The target is SixA, a phosphohistidine phosphatase from Gammaproteobacteria. Its site is largely helical, running from Asn28 to Phe42 and from Glu61 to Ser70, with loop residues Lys47 and Asn71 also taking part. The binder is a 91-residue minibinder that meets it mainly through strands and loops. All structures and changes in binding described here are computed, not measured.

Target sequence: MNQLFLLRHAKSSWASNHLSDFDRPLNNRGRRNAMDLGESFFEKKLKIDHVLCSPSARTKETFDIIQSISNFALDHKFIDSIYHSSVGNLIEILSQINLETTSVMIIGHNPSMHLMTELLVNQTIDKFPTCALAQIKIVDSWDKLRKHQNKLINFRKPKK

Starting binder, the first running best: MEKIERDDNIYQYDKIIVRKEPERNRIMIVYRKSPVYVSIEVENFEKFKNAVEEGLSDEELIKLFSKYFALEEEDLKIFLKVFRFLLKILQ

The two are predicted to dock like this:
């Protein structure tokens, strides 16, 4: 029973004009939201076989905070092409995963987190805010991801 | 203060979570219910420890920390308190 988790990075700072988009850090609300998610993972004893994360500052910091609280990722990789990724590229990345893998998380950016979720499940998601997490049950294998046939098990938004 | 082992390499002291990353010689510190999160290379941890032991003022220590962490001054003050506490209990 394969599960895909799609996590949009936590809220980033707009405070510094001299930082590139790649280097923008989380803001204080984003750090608190990531900490809350990390506590949720710890309480649920959630372990993810592979976490595939964009290498930007905000996605790395989101991952690092959650991992520091929960050890949720059994393995992780930073993959350059997840930054500014298309949905098609995300599907290609997943198609190359060991087929015995039972859980994968992608930590990335909108619009691809939002669009990927809607592509895989047959329902519209009104908003995919920062630090939101979609949990999807995959009905086939990682190399045969079906459009619109997978099940949204849970969609978690951060608390205000 | 009671030490709780949350998981492999993750230790909790009340609101403080410390994660050790031995393969990268890094220490991560989370102070819950605040935005304080830092990732520290072990050599910089020792530099900070030495600065505390040498008697640098809170203002001097906050200035030192600001070169390493993207935290506002108010949160650096919180981190300083956390760091002093950790030095006492990690002896």
């Amino acid at each position: 029973m394969n599960q895909l988790f799609l996590l949009r990075h936590a809220k980033s700072s707009w405070a510094s004009n001299h930082l590139s988009d790649f280097d923008r850090p989380l803001n204080n609300r984003g750090r608190r939201n990531a900490m809350d998610l990390g506590e949720s993972f710890f309480e649920k004893k959630l372990k993810i076989d592979h976490v595939l994360c964009s290498p930007s500052a905000r996605t790395k910091e989101t991952f690092d905070i959650i991992q520091s609280i929960s050890n949720f990722a059994l393995d992780h990789k930073f993959i350059d092409s997840i930054y500014h990724s298309s949905v098609g590229n995300l599907i290609e990345i997943l198609s190359q995963i060991n087929l015995e893998t039972t859980s994968v998380m992608i930590i990335g950016h909108n619009p691809s987190m939002h669009l990927m979720t809607e592509l895989l499940v047959n329902q519209t998601i009104d908003k995919f805010p920062t630090c939101a997490l979609a949990q999807i049950k995959i009905v086939d294998s990682w190399d045969k991801l079906r459009k619109h046939q997978n099940k949204l098990i849970n969609f978690r938004k951060p608390k205000k | 203060m009671e030490k709780i082992e949350r998981d492999d390499n993750i230790y909790q002291y009340d609101k403080i979570i410390v994660r050790k990353e031995p393969e990268r010689n890094r220490i991560m510190i989370v102070y819950r219910k605040s935005p304080v999160y830092v990732s520290i290379e072990v050599e910089n941890f020792e530099k900070f420890k030495n600065a505390v032991e040498e008697g640098l003022s809170d203002e001097e220590l906050i200035k030192l920390f600001s070169k390493y962490f993207a935290l506002e001054e108010e949160d650096l003050k919180i981190f300083l308190k956390v760091f002093r506490f950790l030095l006492k209990i990690l002896q």

Round 1 edits Arg6 to Met and Asp8 to Gly. The variant's affinity is estimated to be far lower than that of the running best. Arg6, on the binder's first strand, had formed a salt bridge with target Glu39, packed against Phe42 and hydrogen-bonded to the Ile69 backbone. Asp8, in the adjoining loop, had bonded to Asn71 through its backbone. No reliable pose emerges, and the edits cannot be judged separately.

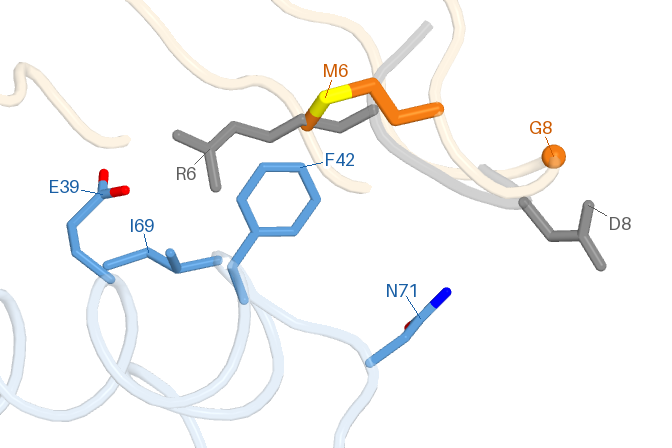
Arg6 to Met and Asp8 to Gly, overlaid on the earlier pose near Glu39, Phe42, Ile69 and Asn71, with old side chains gray, new ones orange and target residues blue. The close-ups each come from a single predicted structure, whose polar contacts are dashed; some don't hold up in repeat predictions, and the text doesn't count them.

Round 2 tries Arg6 to Phe with Asp8 to Thr. The model expects binding to fall sharply, again without a dependable pose. Neither Phe nor Met can replace arginine's charge opposite target Glu39, a plausible shared cause, though position 8 changes both times.

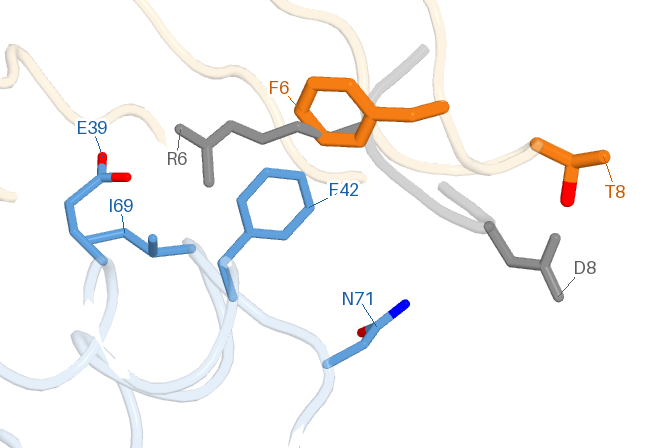
Arg6 to Phe and Asp8 to Thr, overlaid on the earlier pose near Glu39, Phe42, Ile69 and Asn71.

Round 3 pairs Lys33 to Ala with Asp75 to Asn. This variant is a stronger predicted binder and becomes the running best. Loop position 33 has no lasting target contact in either form. On the third helix, Asp75 only grazed target Asn28, whereas Asn75 hydrogen-bonds to it. An amide can donate as well as accept hydrogen bonds, which may help, but neither edit is tested alone.

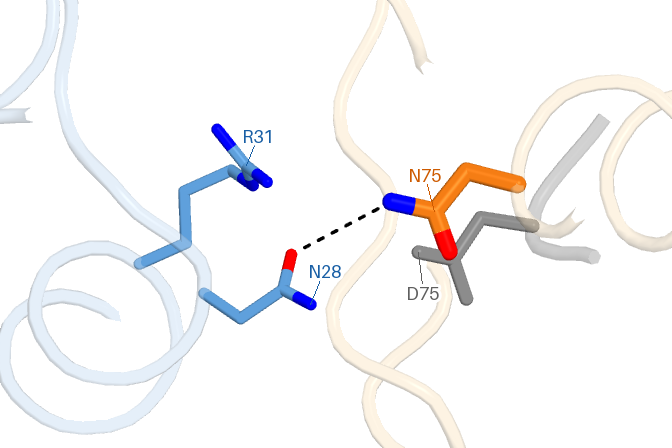
Asp75 to Asn beside target Asn28 and Arg31.

Round 4 changes Tyr37 to Lys. Our model estimates that this greatly diminishes binding, and it finds no convincing pose. The fifth-strand tyrosine had rested against target Glu61, Asp64 and Ile65. Despite those two acids, the spot seems to suit a broad ring better than a flexible positive side chain.

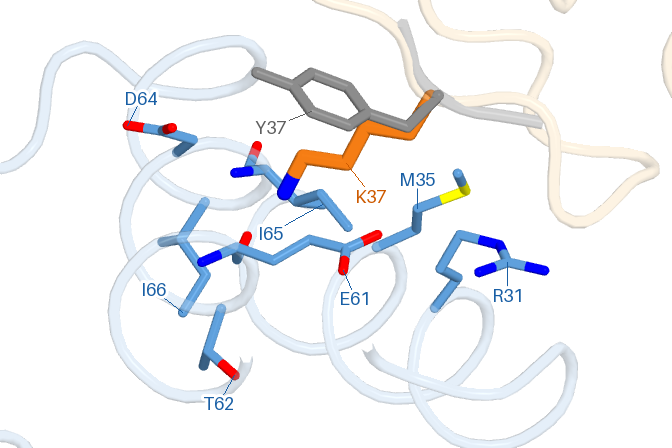
Tyr37 to Lys, overlaid on the earlier pose near Glu61, Asp64 and Ile65.

Round 5 takes Ile10 to Tyr. Interaction with the target is predicted to be strongly disfavoured. Ile10, on the second strand, had packed against target Ser70 and Asn71. The variant has no trustworthy pose, so crowding by the larger ring is only a guess.

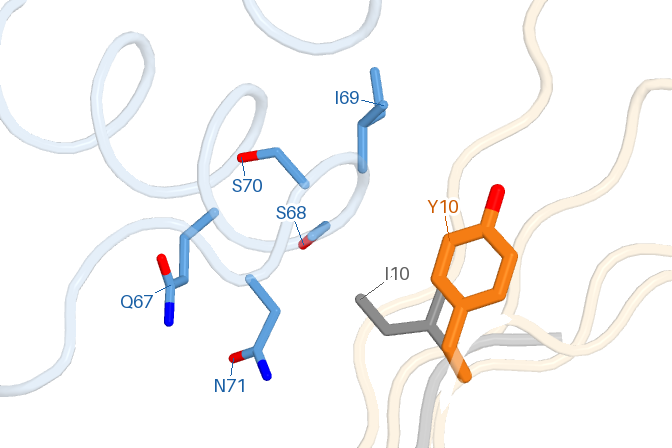
Ile10 to Tyr beside target Ser70 and Asn71.

Round 6 combines Pro35 to Tyr with Val36 to Phe. The expected effect is that binding gets weaker. At loop position 35, Tyr keeps proline's backbone hydrogen bond to target Arg31 and its packing with Arg32 and Met35, but no longer packs against Asn28 or Arg31. Position 36 only brushes Met35 either way. Binder Arg19 gains a bond to the Gln67 backbone, while Asn75 loses its bond to Asn28. The two bulky rings may unsettle this edge of the interface.

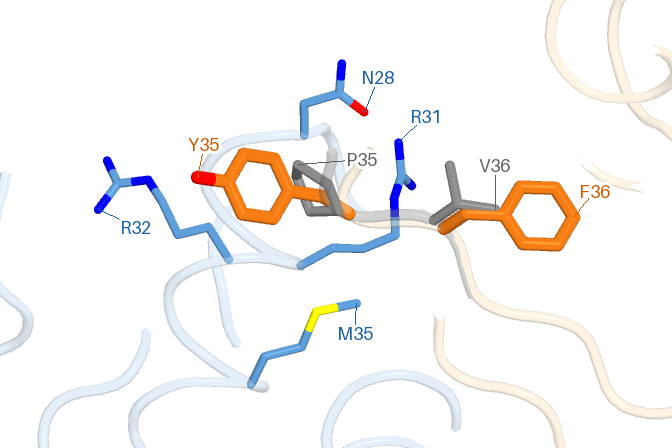
Pro35 to Tyr and Val36 to Phe near Asn28, Arg31, Arg32 and Met35.

Round 7 edits Tyr37 to Phe. Affinity is estimated to be higher, and the edit joins the running best. The ring still lies against target Glu61, Asp64 and Ile65, and binder Met28 now reaches Ser68. The hydroxyl had no evident hydrogen-bond partner, so removing it may spare the cost of burying a polar group.

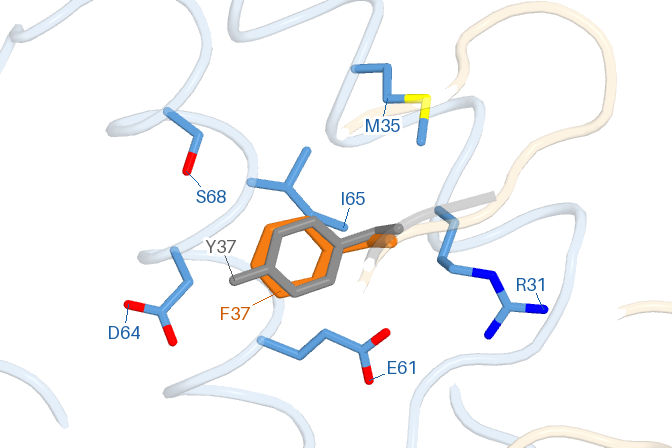
Tyr37 to Phe against target Glu61, Asp64 and Ile65.

Round 8 tries Asp7 to Ala. The model expects binding to hold, and the running best stays. This first-strand position keeps its packing with target Asn71 but gives up a salt bridge to Lys47. Binder Asp8 and Arg19 lose their bonds to Asn71, and Met28 leaves Ser68 as Ile10 reaches it. These losses apparently cost little, perhaps because water competes for such polar contacts.

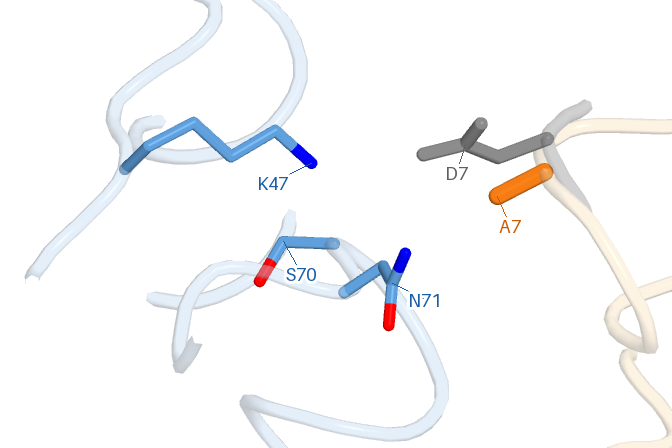
Asp7 to Ala near target Lys47, Ser70 and Asn71.

Round 9 changes Ile10 to Asn, giving a weaker predicted binder. Packing against target Ser70 and Asn71 gives way to glancing contact with Ser68 and Ile69. Binder Arg19 picks up bonds to the Gln67 and Ser68 backbones, but Asp7 and Asp8 lose their hold on Lys47 and Asn71. Together with the Tyr result, this suggests that position 10 prefers a medium-sized nonpolar side chain.

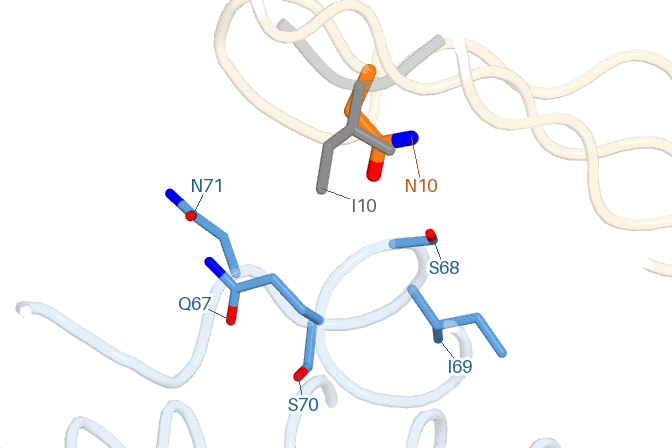
Ile10 to Asn beside the target stretch from Gln67 to Asn71.

Round 10 pairs Arg6 to Asn with Phe37 to Val. Our model estimates a large loss of binding and settles on no credible pose. Asn lacks the charge and reach that served target Glu39, and Val offers much less surface to Glu61, Asp64 and Ile65. Either edit could be responsible.

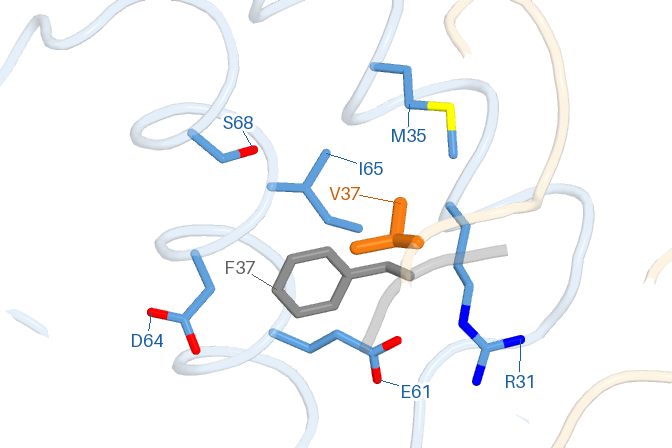
Phe37 to Val near target Glu61, Asp64 and Ile65.

Round 11 takes Asp8 to Ser. Interaction is predicted to be essentially unaffected, and the edit is not kept. The hydrogen bond to target Asn71 survives, as befits a bond made by the backbone. This tolerance points toward Arg6 as the costly loss in rounds 1 and 2, although Gly and Thr remain untested alone.

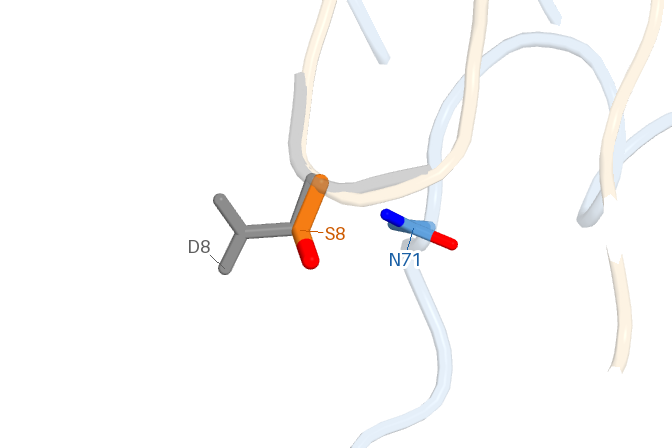
Asp8 to Ser beside target Asn71.

Round 12 edits Arg19 to Phe. The expected effect is much weaker binding, with no well-defined pose. From the third strand, arginine had lain along target Gln67 and Ser68 and hydrogen-bonded to Asn71. A rigid ring with no hydrogen-bond donor probably suits this polar patch poorly.

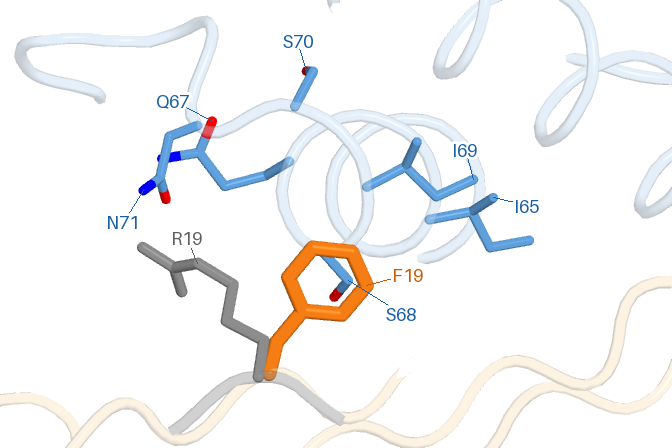
Arg19 to Phe, overlaid on the earlier pose near Gln67, Ser68 and Asn71.

Round 13 tries Met28 to His. Estimated affinity is higher, making this the running best. The fourth-strand side chain shifts its packing from target Ser68 to Asp64, where a polar ring may be better company for the acid. Binder Ile10 gains contact with Ser68 and Arg24 with Phe78, while Asp8 and Arg19 lose their bonds to Asn71.

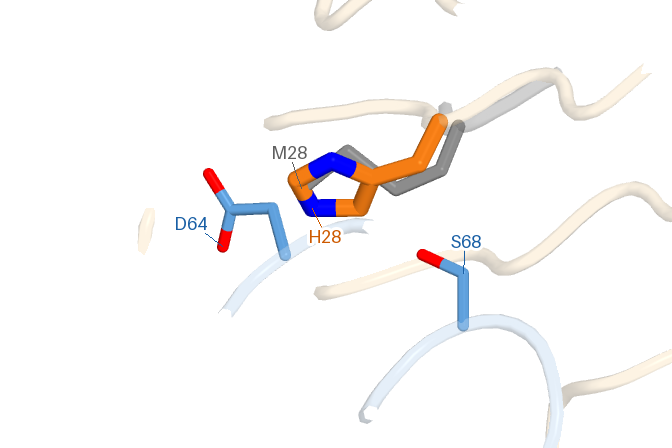
Met28 to His near target Asp64 and Ser68.

Round 14 combines Tyr31 to Ile with Glu72 to Leu. The model expects binding to fall steeply. Both positions, on the fourth strand and in a loop, barely meet the target before or after, so their own contacts do not explain this. Elsewhere, binder Arg6 loses its bonds to Glu39 and Ile69 and sits near the like-charged Lys47, which Asp7 no longer pairs with. New hydrogen bonds from Glu21 to target His76 and from Ala70 to Arg31 apparently fail to compensate.

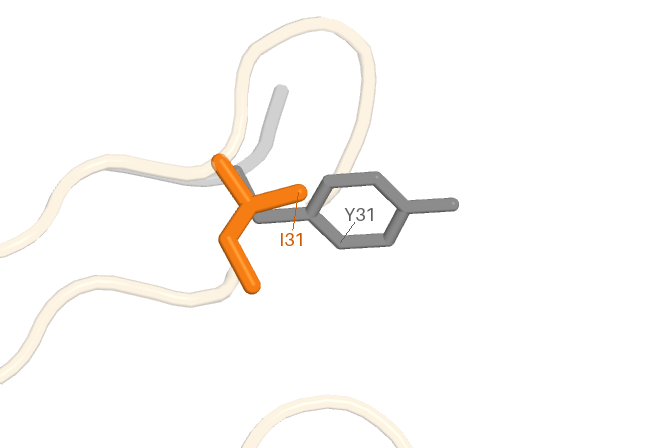
Tyr31 to Ile, with no target residue near enough to draw.

Round 15 changes Pro35 to Asn. The variant is predicted to be about as effective a binder, so Pro35 stays. Asn keeps the backbone bond to target Arg31 and the packing with Arg32, but sheds the packing with Asn28, Arg31 and Met35. Proline's wider contact therefore seems dispensable.

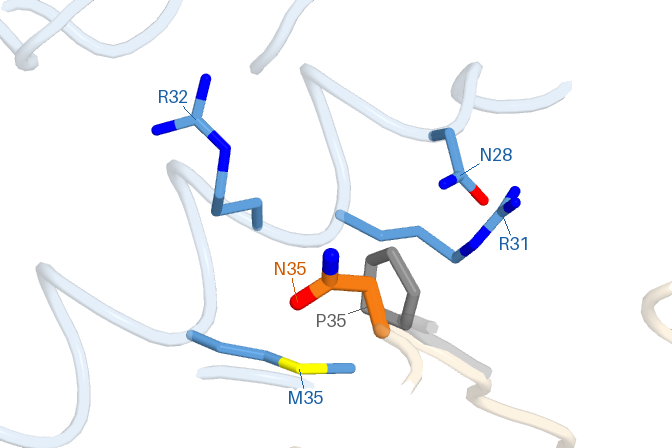
Pro35 to Asn near target Asn28, Arg31, Arg32 and Met35.

The best design overall is that of round 13, carrying Met28 to His, Lys33 to Ala, Tyr37 to Phe and Asp75 to Asn. It is predicted to bind far better than the start, with a confidently modelled interface.

Final sequence: MEKIERDDNIYQYDKIIVRKEPERNRIHIVYRASPVFVSIEVENFEKFKNAVEEGLSDEELIKLFSKYFALEEENLKIFLKVFRFLLKILQ

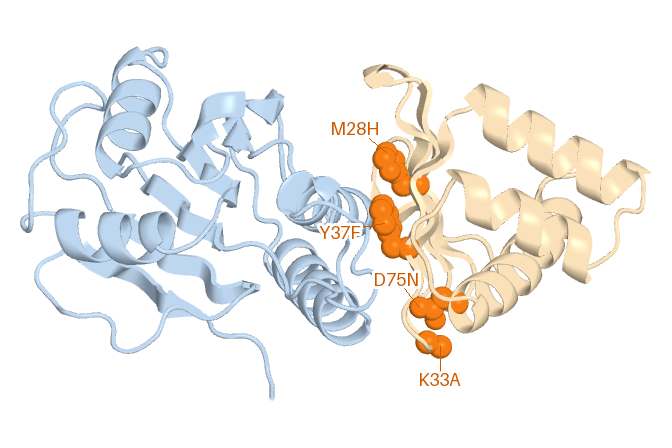
The final complex, with the target pale blue, the binder pale orange and the changed side chains as orange spheres.

For this target, the predictions favor a nonpolar aromatic ring at binder position 37, against target Glu61, Asp64 and Ile65, and a medium-sized aliphatic residue at 10, near Asn71. They favor Arg19 along Gln67 and Ser68, where it also pairs with Asp64 in the final model, and His28 beside Asp64. Arg6 facing Glu39 and Phe42 looks important, though it is never edited alone, and Asn75 opposite Asn28 is favored in company with Ala33. Binder Ile17 and Val30 cover target Ile69, and binder Arg32 pairs with Asp36 and Glu39, but these go untested.

Positions 7, 8 and 35 accept Ala, Ser and Asn respectively with little predicted change. The predictions argue against Lys at 37, Tyr or Asn at 10, Phe at 19, paired aromatics at 35 and 36, and Ile31 combined with Leu72, even though those two positions hardly touch the target.